The binder covered a mixed surface on a bacterial response regulator: a helix displaying alanine, isoleucine and methionine side chains, acidic residues at its edges, and a neighboring loop with backbone available for hydrogen bonding. No binder was made or tested, so all structures and outcomes here are predictions.

Target sequence: MTEKVKILLVEDEAITAMMLESELQDMGYQVYNPIATGEAAVKAGKKYRFDVVLMDIRLAGKMNGIEAAKKILSYYQVPIIFMTGYSEHHIKVQAQALGAAAYLVKPIDSTEIKLIIDGLFGEK

Starting nanobody: QVQLQESGGGLVQAGGSLRLSCAASGITERIPAVAWYRQTPGKQRERIAIIDSDGNTEYVDSVKGRFTISRDDAKNTMYLQMNSLIPEDTAVYYCNLRLLRDGYWQKFWGRGTQVTVSS

Here is the predicted structure of the unmutated complex.
Amino acid sequence: MTEKVKILLVEDEAITAMMLESELQDMGYQVYNPIATGEAAVKAGKKYRFDVVLMDIRLAGKMNGIEAAKKILSYYQVPIIFMTGYSEHHIKVQAQALGAAAYLVKPIDSTEIKLIIDGLFGEK
Amino acid sequence: QVQLQESGGGLVQAGGSLRLSCAASGITERIPAVAWYRQTPGKQRERIAIIDSDGNTEYVDSVKGRFTISRDDAKNTMYLQMNSLIPEDTAVYYCNLRLLRDGYWQKFWGRGTQVTVSS
Repeated sequence: MTEKVKILLVEDEAITAMMLESELQDMGYQVYNPIATGEAAVKAGKKYRFDVVLMDIRLAGKMNGIEAAKKILSYYQVPIIFMTGYSEHHIKVQAQALGAAAYLVKPIDSTEIKLIIDGLFGEK
Repeated sequence: QVQLQESGGGLVQAGGSLRLSCAASGITERIPAVAWYRQTPGKQRERIAIIDSDGNTEYVDSVKGRFTISRDDAKNTMYLQMNSLIPEDTAVYYCNLRLLRDGYWQKFWGRGTQVTVSS
């Protein structure tokens, strides 16, 4: 099967969203319309099924990425890769408690994302 | 409704310059990000330059130092200054903008303008 991995990208910085979307599409992933708020991410995660969620912790709107991830995971299990501008211990602990697939500090290396996704879906 | 119109394309000799413009209409909010893409026949569109509302820019290596993206928010117009052109720059150039609407980065494309660089 050559069906593309479906990614939900949640990022409130326009340049970062554009760059990641383009790089991930070039790697052969299906990147759904990028989202900037936790509220919209939760709605998308409830309505659609994704193979992996890339989630910025700081987002536009009221809901942060940890809160959005908790709500998505209450609907179904999906690997979540968190992205942050810098690591804080208490935030990393919260991400780990949710069972995050990874916790990445910006700037994001899209090849690192590919390695994580390959590990999740058995590609070598 | 959002509409984008590119202009400024054409035929230019290698080493020359062109300035592309992209006029946007139907927008009432500040534009968070603008990008220029280019496409040659048989290839996927390549994002070559981005500018956000704070003036932060990103360029692909092949155009760094030769191309400059800019924006005039009062006119809702975006520009690509293209200097030291080489035949490999021959492509259809598209402007793209992103608006944050309903929590999504909604994408809008222009129709494209042809740039041809002769040796």

Numbering runs sequentially along each chain, not by an antibody scheme. Each candidate was built on the template, the best design up to that point, and all swaps were in the binder.

## Candidate 1: E58V

E58, in CDR2, lay against target I15 and M19. E58V was a predicted improvement and became the template. Valine kept both contacts, probably suiting this nonpolar patch better than a carboxylate did.

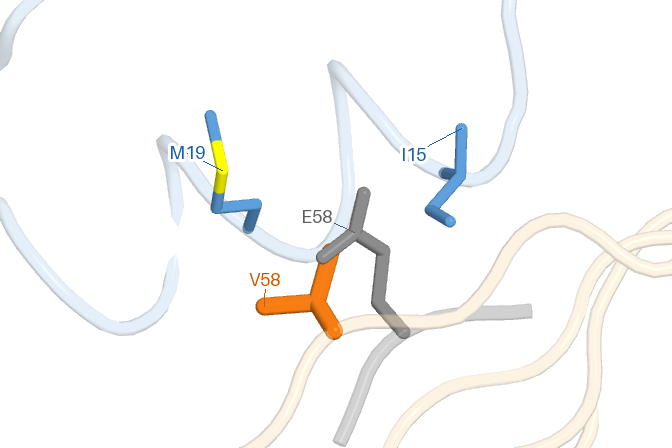
E58V beside target I15 and M19, with the old side chain gray, the new one orange and target residues blue. Each close-up shows one of several predicted models, with close polar atoms joined by dashes; the text follows the consensus of the predictions, so the two can differ.

## Candidate 2: R98V+W105K

In CDR3, R98 touched target M18 and formed a salt bridge with E21. W105 lay across target D12, E13, A14, P34 and A36 and hydrogen-bonded to the backbone of E11 and P34. The modelled binder was far looser than the template, which stayed. No reliable pose emerged. Losing the tryptophan's broad footprint was a plausible cause, though neither swap was tried alone.

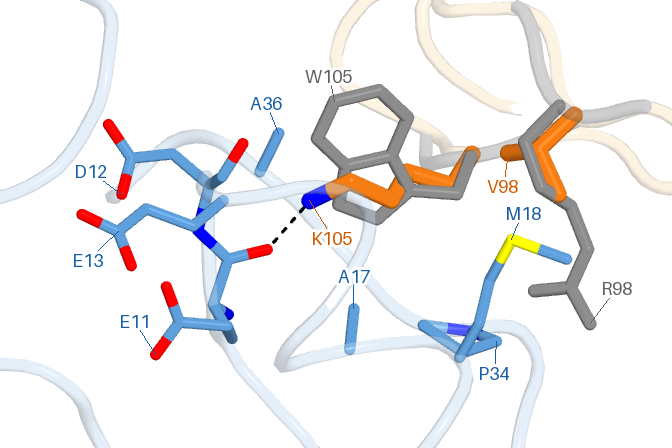
R98V+W105K with target E11, D12, E13, A17, M18, P34 and A36.

## Candidate 3: D54R+R98F

D54, in CDR2, had no lasting contact, while R98 met target M18 and E21. Compared with the template, this binder showed a predicted gain in affinity, and both swaps were kept. F98 gave up the salt bridge and rested on target A17 and M18, while R54 remained unengaged. An aromatic ring likely suited the nonpolar helix face, although a longer-range charge effect from R54 could not be excluded.

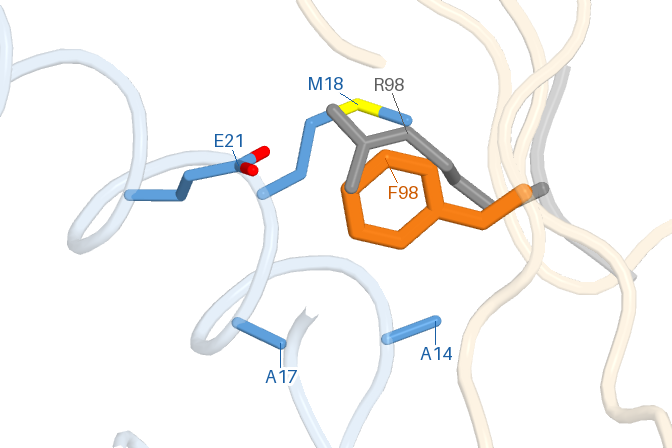
R98F with target A14, A17, M18 and E21.

## Candidate 4: G103F+W105E

G103, in CDR3, made a backbone hydrogen bond with target A36, and W105 spanned the target loops around D12 and P34. The pair was a large predicted setback and was dropped. The binder could not be placed with confidence. Again a charged residue had replaced W105, suggesting that the indole was an anchor, though F103 may have contributed.

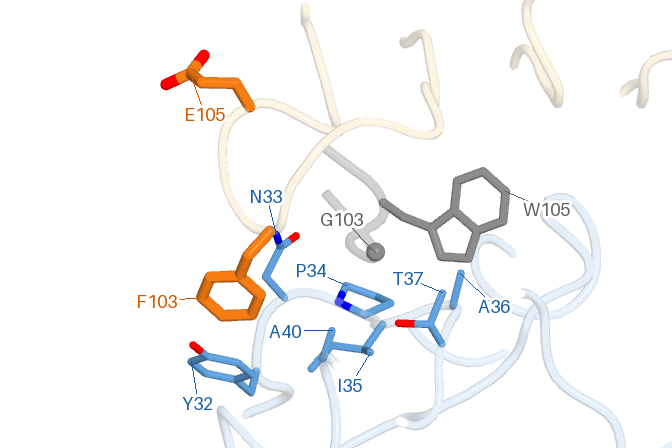
G103F+W105E laid onto the template's pose, with target Y32 through T37 and A40.

## Candidate 5: Y104E

Y104, in CDR3, contacted target Y32, N33, I35 and A40. The computed result was looser binding, so the template stood. Glutamate retained only I35, and binder R47 lost a salt bridge with target E23. In this setting, the smaller side chain probably failed to replace the ring's packing.

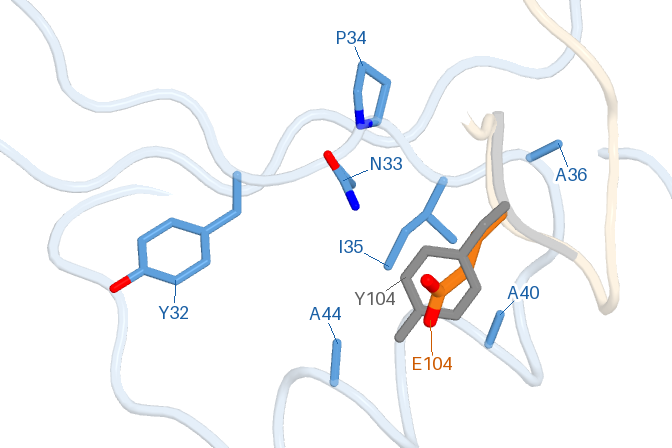
Y104E with target Y32 through A36, A40 and A44.

## Candidate 6: T28S+Q106I

Neither T28 in CDR1 nor Q106 in CDR3 consistently touched the target. Against the template, predicted affinity was essentially unchanged, and the swaps were not kept. S28 stayed clear and I106 only grazed target N33, as might be expected of peripheral positions.

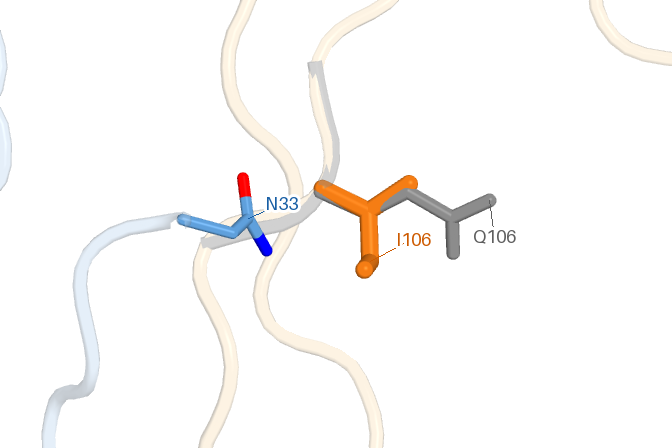
Q106I with target N33.

## Candidate 7: Y104E+Q106I+K107H

Within CDR3, Y104 covered target Y32, N33, I35 and A40, Q106 had no stable partner, and K107 formed a salt bridge with target E21. The combination was a predicted improvement and became the template.

H107 touched target M18 and E21 and hydrogen-bonded to the latter. E104 met target I35 and hydrogen-bonded to Y32, I106 skimmed target N33, and binder F98 now reached target A14 and P34. Since Y104E alone had hurt and Q106I had seemed neutral, histidine was the likeliest contributor, though the swaps may have depended on one another.

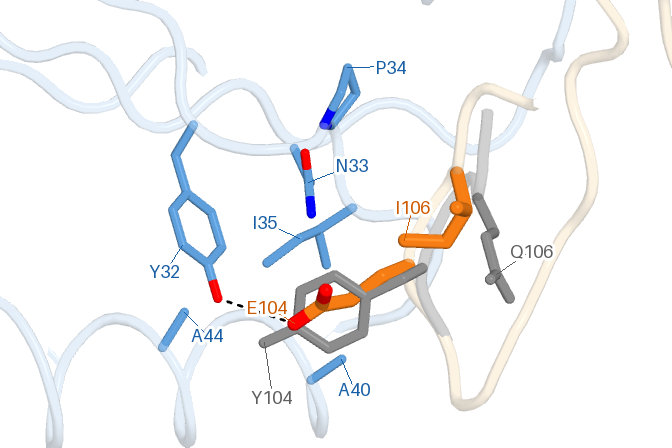
Y104E+Q106I with target Y32 through I35, A40 and A44.

## Candidate 8: R54G+R101I+H107K

R54 and CDR3's R101 had no persistent contacts, whereas H107 engaged target M18 and E21. This binder was modelled as far looser and was set aside. K107 restored the salt bridge but lost target M18, and binder F98 lost target A14 and P34. Histidine's packing may have been worth more than a charge pair, but removing both arginines could also have mattered near an acidic target.

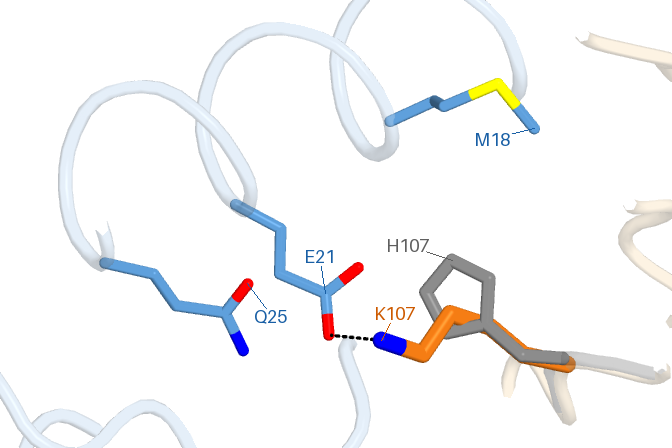
H107K with target M18, E21 and Q25.

## Candidate 9: P32A+F98Y+L99T

P32, in CDR1, brushed target A14. F98 contacted target A14, A17, M18 and P34, while neighboring L99 had no regular contact. Relative to the template, the binder showed a large predicted loss of affinity and was not kept. Y98 hydrogen-bonded to target E21 but lost P34, and A32 and T99 added nothing. Either the hydroxyl displacing the ring or the loss of proline's rigidity could have been responsible.

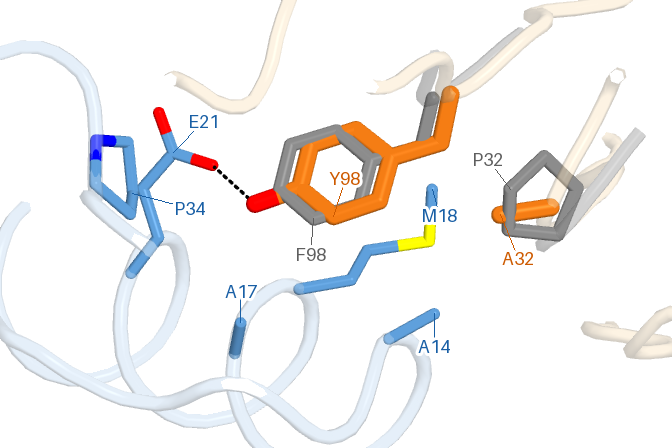
P32A+F98Y with target A14, A17, M18, E21 and P34.

## Candidate 10: N56Y+G103Y

N56, in CDR2, just reached target I15, and G103 bonded to the backbone of target A36. N56Y+G103Y was a predicted setback, leaving the template in place. Y56 settled against target I15, and Y103 added target T37 while keeping the backbone bond. However, binder W105 lost target I35 and A36, and binder F98 lost target P34, so the added bulk may have unseated more valuable contacts.

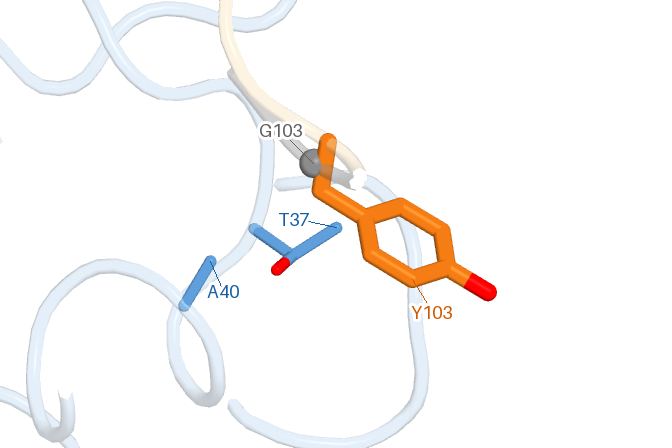
G103Y with target T37 and A40.

## Candidate 11: P32A+F98K+I106L

P32 and I106 lightly touched target A14 and N33, respectively, and F98 sat among target A14, A17, M18 and P34. The prediction was a far looser binder, which was discarded. K98 formed a salt bridge with target E21 but kept only M18 of the ring's partners, and binder H107 lost its hydrogen bond to that glutamate. A32 stayed marginal and L106 had no firm contact. Charge apparently could not replace nonpolar coverage, although P32A confounded that reading.

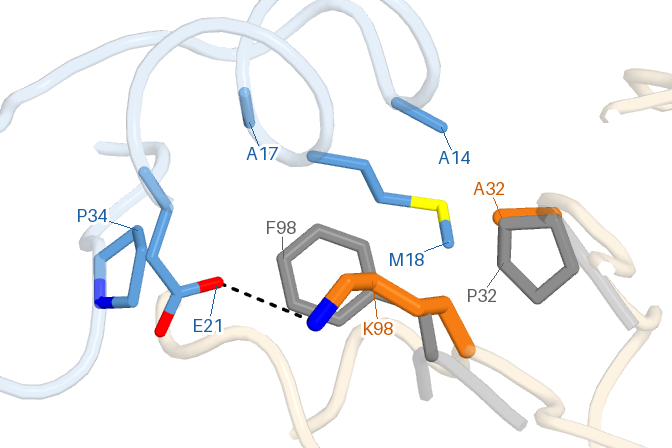
P32A+F98K with target A14, A17, M18, E21 and P34.

## Candidate 12: L99T+H107D

L99 had no settled contact, while H107 touched target M18 and hydrogen-bonded to E21. Compared with the template, the binder lost predicted affinity, and neither swap was retained. T99 remained out of contact. D107 placed a negative charge beside target E21, making repulsion and lost packing the probable causes.

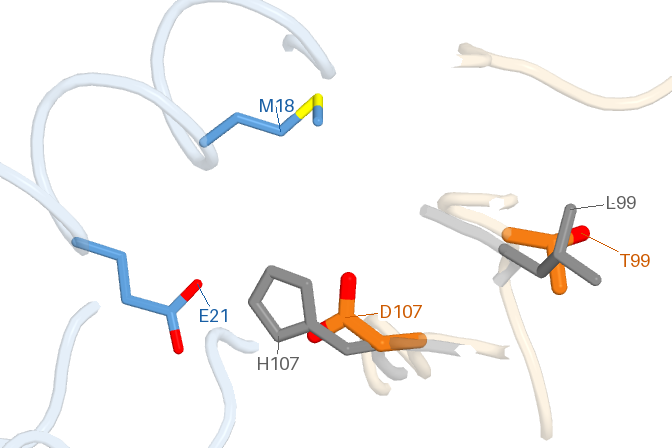
L99T+H107D with target M18 and E21.

## Candidate 13: T57I+V58I

In CDR2, T57 grazed target I15, and V58 rested on target I15 and M19. The pair was predicted to be a wash, so the template stayed. Both isoleucines reproduced the earlier contacts, suggesting that valine already covered this patch adequately.

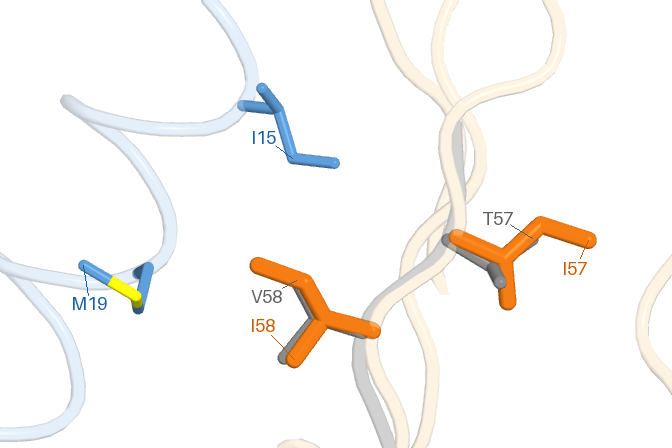
T57I+V58I with target I15 and M19.

## Candidate 14: I50A+F98W+G103Q

I50, in CDR2, covered target I15, M18 and M19. F98 met target A14, A17, M18 and P34, and G103 bonded to target A36. The binder was computed to be far looser and was dropped. A50 scarcely reached the helix, W98 traded target A14 for E21, and Q103 added a hydrogen bond to target T37. Binder R47 lost its bond to target S22. A gap at position 50 or crowding at 98 may have outweighed the additions.

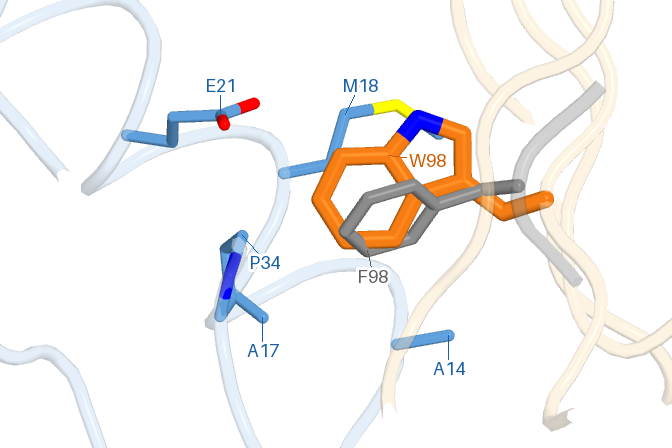
F98W with target A14, A17, M18, E21 and P34.

## Candidate 15: P32I

P32 made only glancing contact with target A14. Against the template, P32I showed a large predicted loss of affinity and was not adopted. Isoleucine touched just as lightly, while binder F98 lost target P34 and binder R47 gained target M19. These shifts did not explain so large an effect. Proline may have held CDR1 in a useful shape.

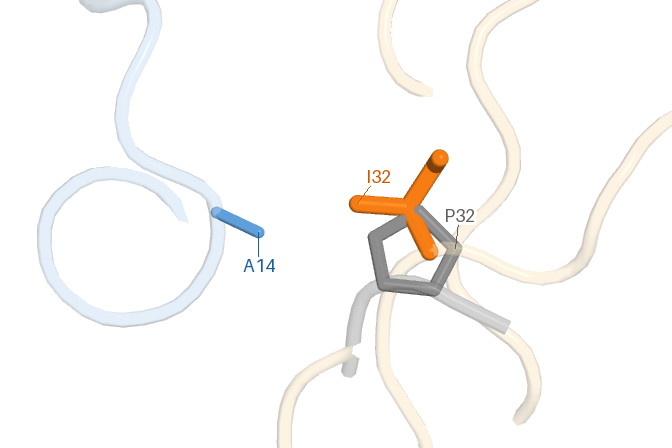
P32I with target A14.

## The resulting design

Candidate 7 was the best overall, carrying D54R+E58V+R98F+Y104E+Q106I+K107H. It was predicted to bind far better than the starting nanobody, with a confidently modelled interface.

Final sequence: QVQLQESGGGLVQAGGSLRLSCAASGITERIPAVAWYRQTPGKQRERIAIIDSRGNTVYVDSVKGRFTISRDDAKNTMYLQMNSLIPEDTAVYYCNLFLLRDGEWIHFWGRGTQVTVSS

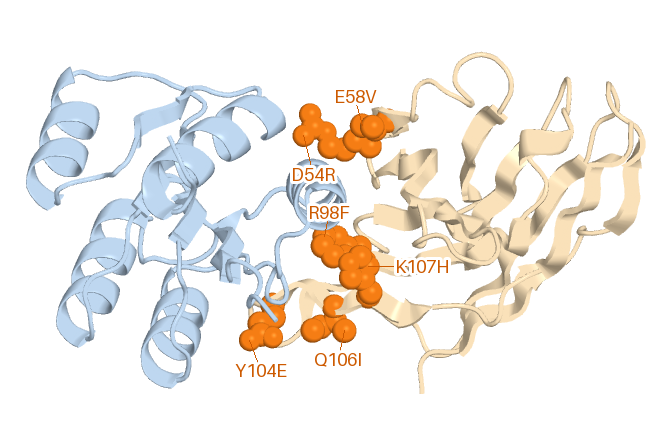
The final complex, with the target pale blue, the binder pale orange and side chains that differ from the start as orange spheres.

## What the target favored

The predictions favored nonpolar coverage of the target helix around I15, M18 and M19, supplied by binder A35, I50, valine or isoleucine at 58, and phenylalanine at 98. Along the target's P34 to A36 stretch, they favored binder W105 as the apparent anchor, beside L100 and the backbone bond from G103. Histidine at binder 107 combined packing with a hydrogen bond to target E21. Binder R47 and E104 added polar contacts, though E104 was favored only alongside I106 and H107. Binder P32 was worth preserving despite its slight contact.

The predictions disfavored designs with a charge replacing binder W105, an acid facing target E21, a smaller residue at binder 50, a larger one at 103, or any tested replacement for F98, although each came with other swaps. New salt bridges and hydrogen bonds did not rescue designs that gave up central nonpolar packing.